Engineer: The target is an Hpt domain protein from Shimia: MTTHDFQSSLIALKRRFLAGLPERAAEIASLTGALSKSGPCPLQLRQLHLASHKLAGISATYGLAQLGEVARHTETCLEACLTQAPTDQYLRKVLQTADLLRQELNRVIYTDSFAQMP

The starting minibinder is: SIFKEVLELLERAAYNSRDKPKAFQEIVDRHYELSKEAEKEKDPKRKKKLEKQMKALLKLLVALDNYMEYGEGDGSADKFYKKAKKIVKAAQ

The two are predicted to dock like this:
Amino acid sequence: MTTHDFQSSLIALKRRFLAGLPERAAEIASLTGALSKSGPCPLQLRQLHLASHKLAGISATYGLAQLGEVARHTETCLEACLTQAPTDQYLRKVLQTADLLRQELNRVIYTDSFAQMP
Amino acid sequence: SIFKEVLELLERAAYNSRDKPKAFQEIVDRHYELSKEAEKEKDPKRKKKLEKQMKALLKLLVALDNYMEYGEGDGSADKFYKKAKKIVKAAQ
């Protein structure tokens, strides 16, 4: 085992996470859209919370601090929705926060796309 | 065991998002420390043991990423930690 092999593996893990961000952004957009159209669905709220939770932890691990903070904020807002149905007003606030997370995901995706261009 | 702190952090990271970066960094730091030892180690058997431990740290890193990306949220925290312990046991 060489230090080069370990560093190559670290780079590959981060690239795998970055490559999966478009799918995660699509998931958030789909859940946000469904919740906006149909109102507070407990399953969809739990799914959105889990997606935010994963992004918060993984983004922080790979040094994507702004993405991690926006994901953490979204996760925190959703925690109130997991134990009781939110009001319509609170749901709109949560969905606005989740859309900021989608925008930050798109910013990271766009930035990563340029960094990978030959 | 050189893995004691790593395993403690991995157990916490299974349930706490704030511990995931800490566990990740501990694995990286420990790997670096072992790589410095292996560079100056003159006994081939001791050097091979250090390299086996370094390879285990890489396996733990990959396991942590797989858990974070794919496993979390389905009750797999215990399974992840058991896998981590098996990786460590095989390296000792």

Analyst: All structures and binding outcomes here are computed predictions, not measurements.

Engineer: Where does the binder mutant S17P+K20Y land relative to the starting design, our baseline?

Analyst: On par in the predictions, so neither swap is kept. S17 and K20 only graze the target, whereas P17 rests on target H53 and Y20 on G57 and I58. Binder E69 loses its salt bridge to target R24, so gains and losses may cancel.

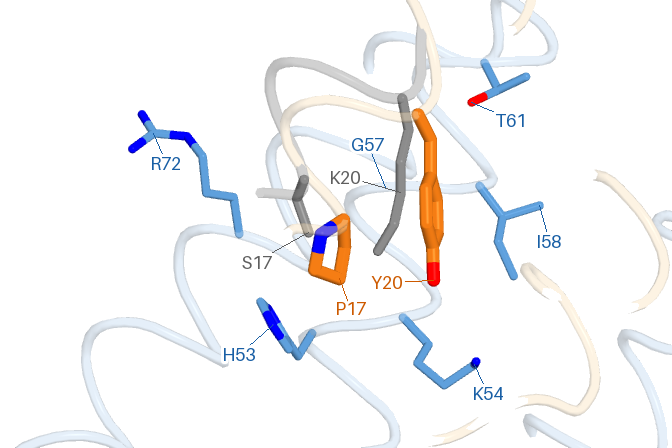
Binder swaps K20Y and S17P, with old side chains gray, new ones orange, and target residues including H53, G57 and I58 blue. Here and below, any dashes link polar atoms that lie close in one sampled model; the text counts only contacts that most of the models share.

Engineer: What does R18D+Y67H+E72D do to complex formation?

Analyst: It is predicted to be disfavoured. Binder positions 18 and 67 make no steady contact before or after. E72 hydrogen-bonds to target H53 and K54, while the shorter D72 holds neither, which may contribute.

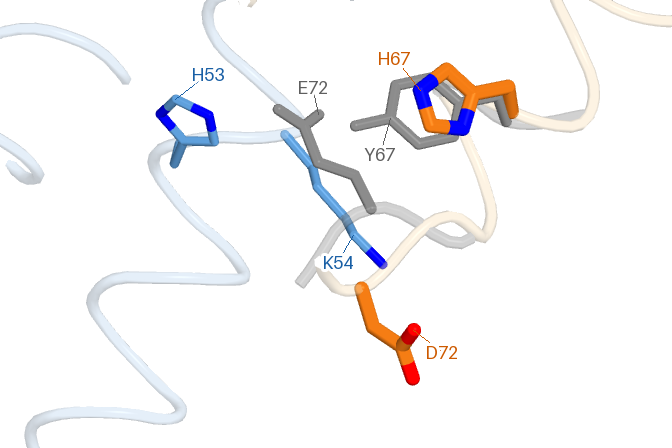
Binder swaps E72D and Y67H, with target H53 and K54.

Engineer: True or false: S17Y+P21H would cost the binder some binding.

Analyst: True, and the predicted loss is large. Binder Y17 gains packing against target L50 and H53, but P21's fit against target A60 and T61 gives way to a glancing histidine contact. That spot may prefer a compact residue.

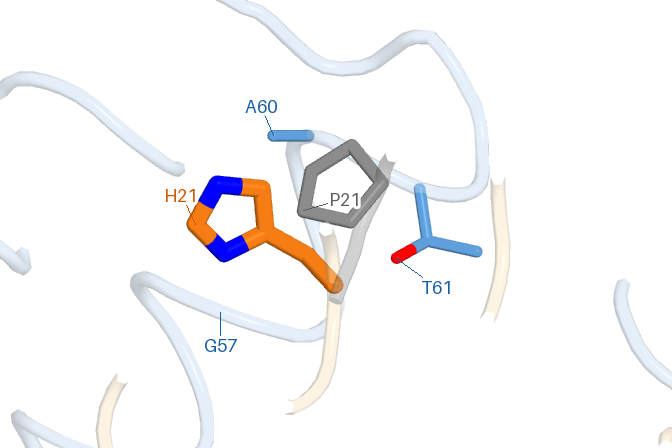
Binder swap P21H, with target G57, A60 and T61.

Engineer: Where does F24Y+V28A+M54Q land?

Analyst: Far below the baseline, with no reliable predicted placement. Binder F24 originally sits against target L10, T61 and Y62, V28 covers target F6 and L10, and M54 just brushes target M1. Burying a hydroxyl while shrinking a neighbour plausibly spoils this largely nonpolar patch.

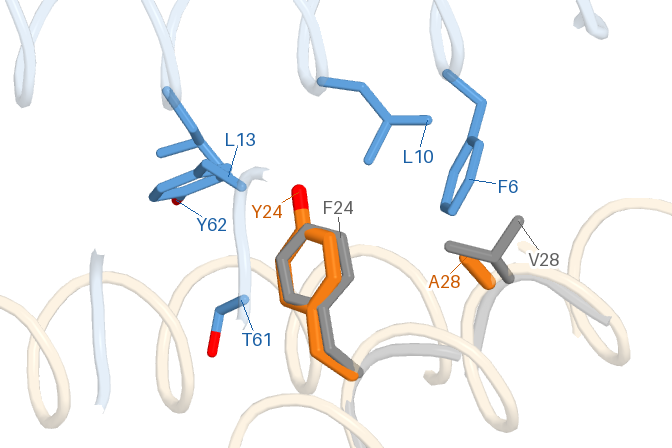
Binder swaps F24Y and V28A laid onto the baseline's pose, with target F6, L10, T61 and Y62.

Engineer: How does I27K+S35N affect complex formation?

Analyst: It is predicted to be strongly disfavoured, and the binder's position becomes uncertain. Binder I27 and S35 only skim target F6 and T3 respectively, so their contacts don't explain such a large drop.

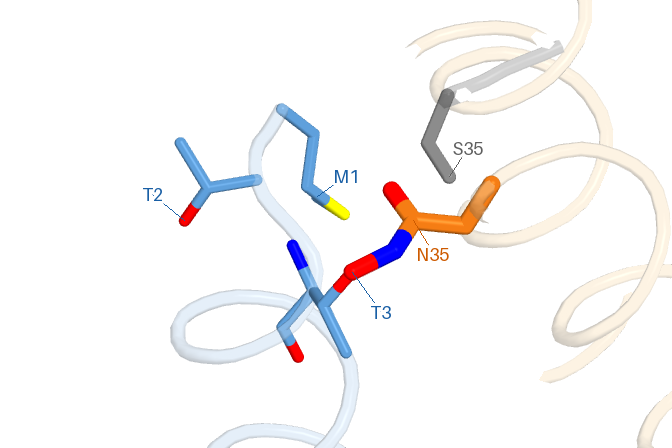
Binder swap S35N, with target M1, T2 and T3.

Engineer: True or false: L58E+L61F+E69F would cost some binding.

Analyst: True; predicted binding falls sharply, with no dependable bound arrangement. Binder L58 and L61 originally pack around target F6, and E69 pairs with target R24. Charge beside a ring, crowding or the missing acid could each matter.

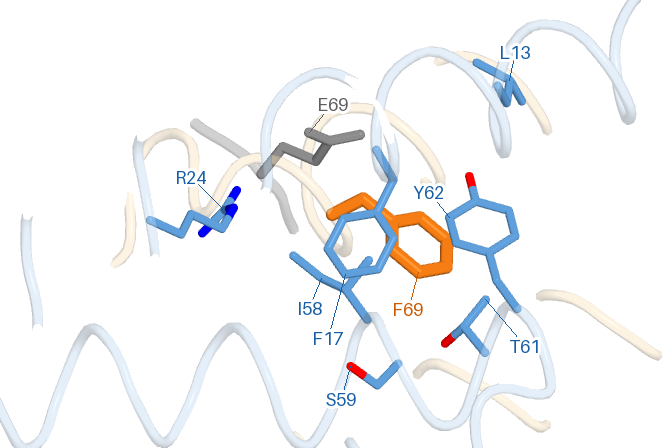
Binder swap E69F laid onto the baseline's pose, with target F17, R24 and I58.

Engineer: Where does R18D+A23G+L58H land?

Analyst: Above the baseline in predicted binding, so all three swaps carry forward. Binder D18 forms a salt bridge with target R72, where arginine had no steady partner. Binder H58 keeps leucine's packing against target F6 and S9, trades M1 for D5, and hydrogen-bonds to S9. Position 23 stays out of contact. Either new polar link may help, though D18 formed no such bridge in the earlier mutant.

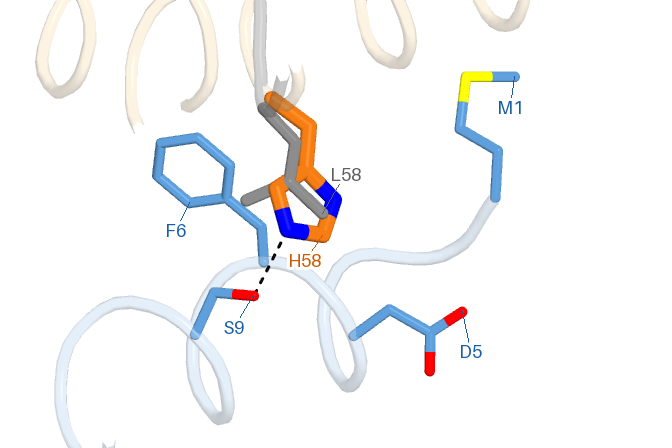
Binder swap L58H, with target M1, D5, F6 and S9.

Engineer: Predict the effect of K20L+D65Q+Y70D on complex formation.

Analyst: It is expected to be strongly disfavoured. Binder L20 settles on target G57, and Q65 keeps the hydrogen bond to target Y62. But target R16 loses both its salt bridge with binder D65 and its packing with Y70, a plausible cause.

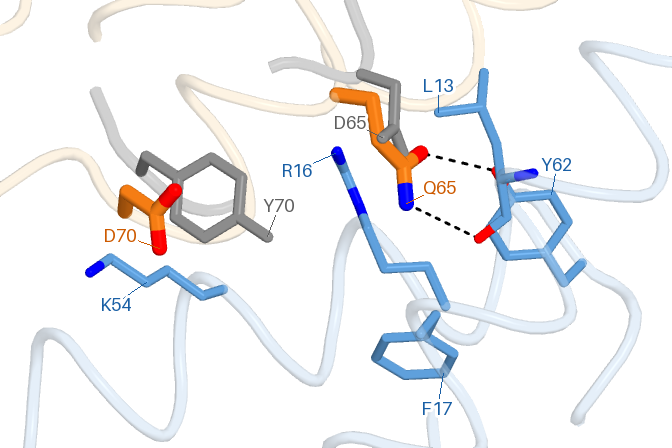
Binder swaps D65Q and Y70D, with target L13, R16, K54 and Y62.

Engineer: True or false: K20Y+H31F would cost some binding.

Analyst: False; it gains predicted binding and becomes the baseline. Binder Y20 lies across target G57, I58 and T61, where lysine made little contact. Binder F31 keeps histidine's contact with target F6 and adds M1 and T3, while neighbouring Y32 joins in. Broader aromatic coverage probably helps, though neither swap is isolated.

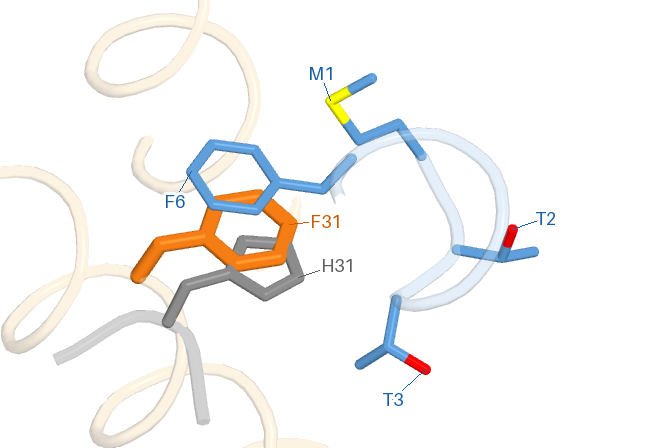
Binder swap H31F, with target M1, T2, T3 and F6.

Engineer: Where does L61V+D65R land?

Analyst: Below the baseline, by prediction. The shorter binder V61 no longer reaches target L13, and R65 replaces target R16's acidic partner with a like charge. Binder E69 picks up a bridge to R16, apparently without making up the difference.

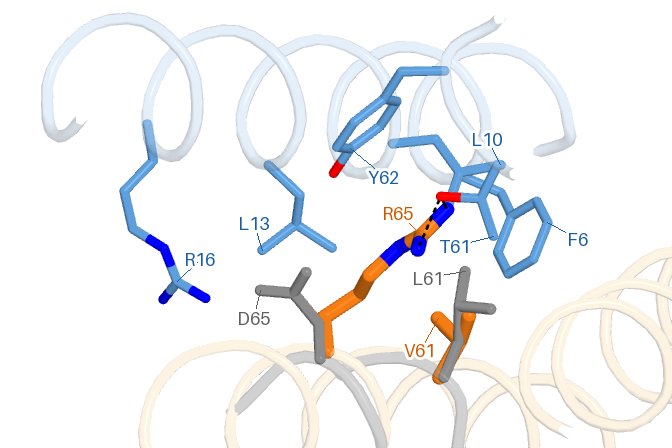
Binder swaps D65R and L61V, with target F6, L10, L13 and R16.

Engineer: What does P21L+V28W+F31Y do to complex formation?

Analyst: It is predicted to be heavily disfavoured. Binder L21 touches target T61 instead of A60, W28 adds target Q7, and Y31 hydrogen-bonds to the target backbone at M1 and T2. Yet binder Y20, M68 and E69 all lose some packing, so the extra bulk may disturb the wider fit.

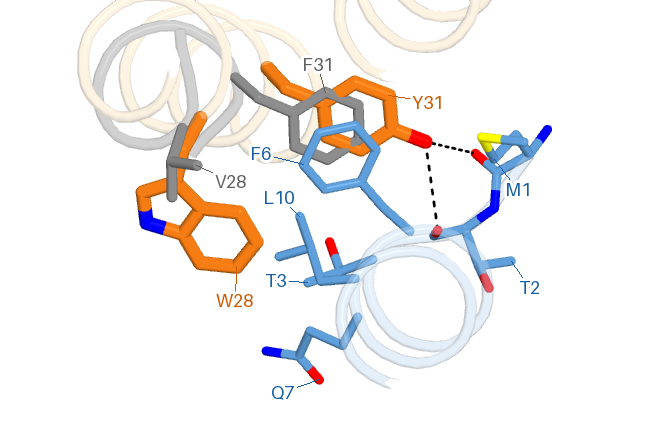
Binder swaps F31Y and V28W, with target M1, T2, F6, Q7 and L10.

Engineer: True or false: Y20M+L61Y+E69Q would cost some binding.

Analyst: True, a great deal in the predictions. Binder M20 gives up tyrosine's packing around target G57, Y61 loses target F6, and Q69 cannot form the salt bridge to target R24. Binder F24 and V28 also leave target L10, suggesting that the larger Y61 disrupts the central patch.

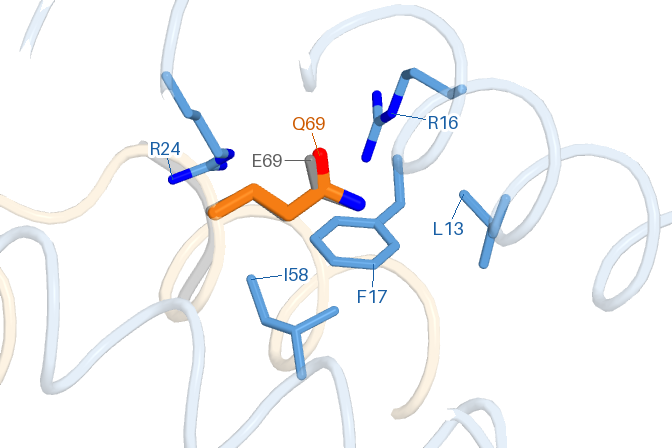
Binder swap E69Q, with target F17, R24 and I58.

Engineer: Where does Y32M+D65Y land?

Analyst: It is predicted to land below the baseline. Binder M32 still covers target T3 and F6 but loses the hydrogen bond to Q7. Binder Y65 lies against target R16 in place of the salt bridge. Packing may be a poor substitute for those polar links.

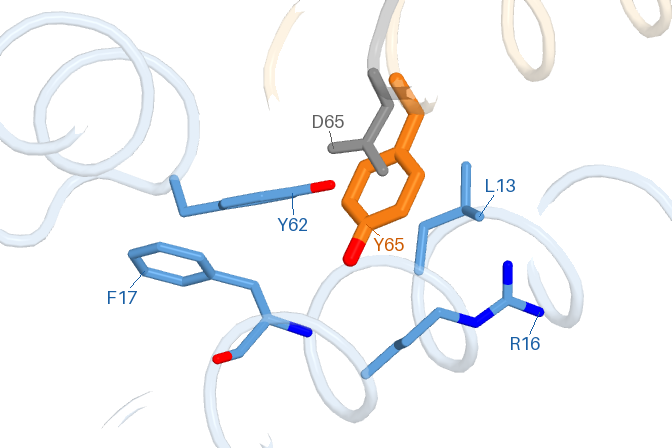
Binder swap D65Y, with target L13, R16, F17 and Y62.

Engineer: How does Y20W+V28I+Y32A affect complex formation?

Analyst: It is predicted to be about unchanged, so the baseline stays. Binder W20 still covers target G57 and I58, and I28 still meets target F6 and L10. Binder A32 loses tyrosine's contacts, which seem either dispensable or offset, perhaps by a new hydrogen bond from binder S35 to target T3.

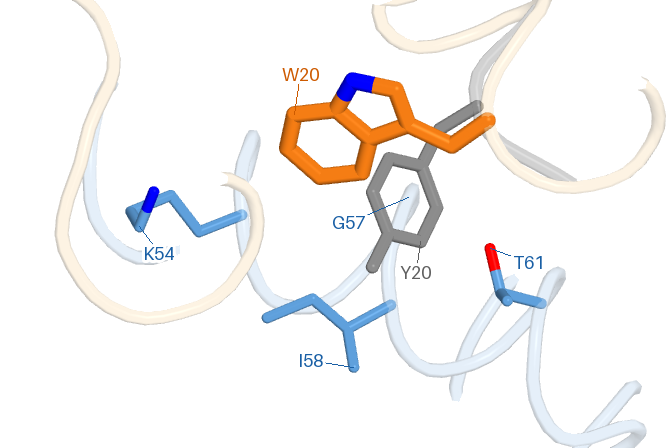
Binder swap Y20W, with target K54, G57, I58 and T61.

Engineer: True or false: S17P+D65G+N66D would cost some binding.

Analyst: False; predicted binding improves, and this becomes the baseline. Binder P17 trades serine's contacts with target A56 and E75 for packing against H53 and K54. Binder G65 makes a backbone hydrogen bond to target R16, while D66 turns asparagine's hydrogen bond to R16 into a salt bridge. The acid effectively moves one position along, which may be why losing D65 is tolerated here.

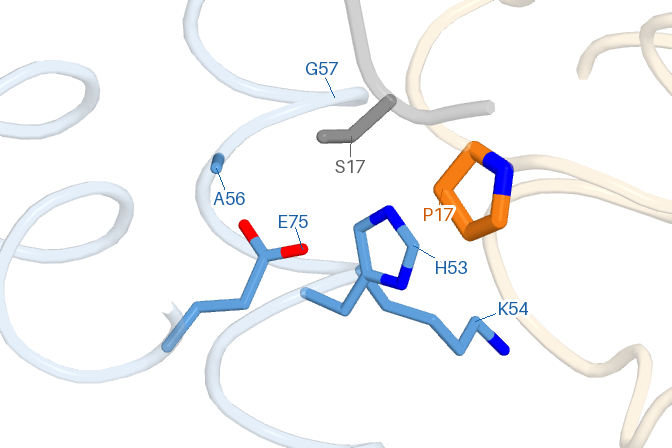
Binder swap S17P, with target H53, K54, A56 and E75.

Engineer: Where does V28L+F31Y+E69Q land?

Analyst: On par in predicted binding, so it isn't kept. Binder L28 adds target L10 to its F6 contact, and Y31 hydrogen-bonds to the backbone of target T2. Binder Q69 loses the salt bridge to target R24 but keeps the backbone hydrogen bond, suggesting that the charge is not essential.

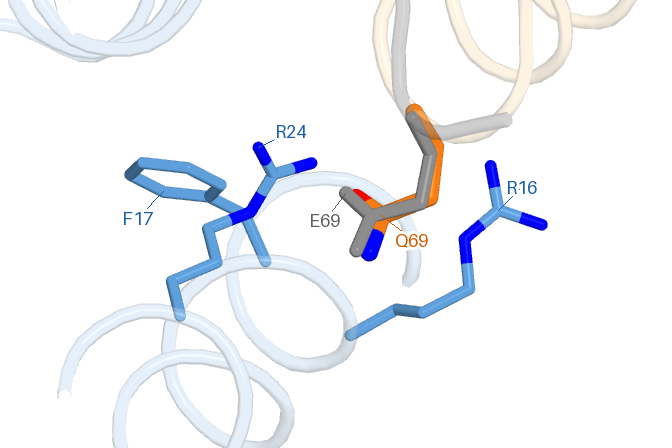
Binder swap E69Q, with target R16, F17 and R24.

Engineer: Predict the effect of Y32L+E69L+E72M on complex formation.

Analyst: It is expected to be disfavoured. Binder M72 engages target K54 where glutamate only grazed L50, but L32 leaves target F6 and L69 loses both links to target R24. Binder G65 also loses its bond to target R16. Looser contact with these arginines may contribute.

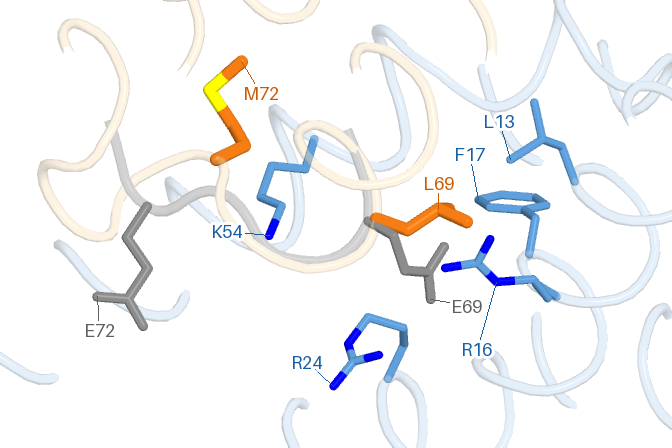
Binder swaps E69L and E72M, with target R16, F17, R24 and K54.

Engineer: Which design is best overall?

Analyst: The one carrying S17P+R18D+K20Y+A23G+H31F+L58H+D65G+N66D, which has a confidently modelled interface and is predicted to bind far better than the start: SIFKEVLELLERAAYNPDDYPKGFQEIVDRFYELSKEAEKEKDPKRKKKLEKQMKALHKLLVALGDYMEYGEGDGSADKFYKKAKKIVKAAQ

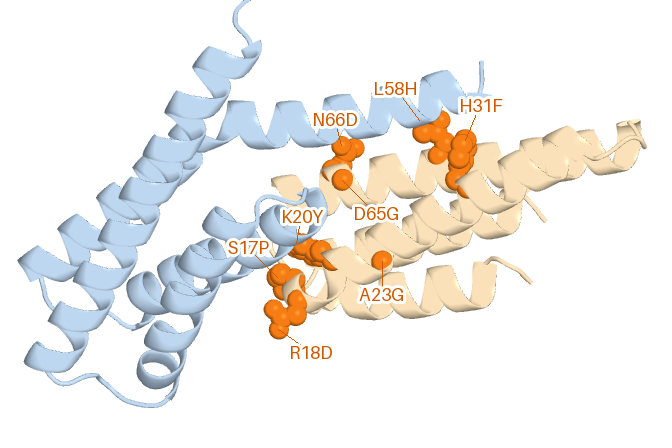
The final complex, with the target pale blue, the binder pale orange, and side chains that differ from the start as orange spheres.

Engineer: What does this target want from a binder?

Analyst: The predictions favour a nonpolar centre, with binder F24, V28, F31 and L61 covering target F6, L10 and L13, and binder M68 against target I58, T61 and Y62. Position 28 appears to suit a medium aliphatic side chain and 31 an aromatic one. They also favour an aromatic at binder 20 over target G57, where the absent side chain leaves room for a ring, and a compact proline at 21.

Around that centre, they favour matched polar partners: binder H58 for target S9, D18 for target R72, an acid at 65 or 66 for target R16, and glutamate or glutamine at 69 for target R24.

They disfavour resizing binder L61, replacing P21 with something bulkier, making 69 nonpolar, or removing the acid at 65 without supplying one at 66. Mutants that put lysine at 27 or glutamate at 58, near target F6, also fare poorly, as do those with tyrosine at 24 or with alanine or tryptophan at 28. Because the swaps come in groups, each preference at a single position remains an inference.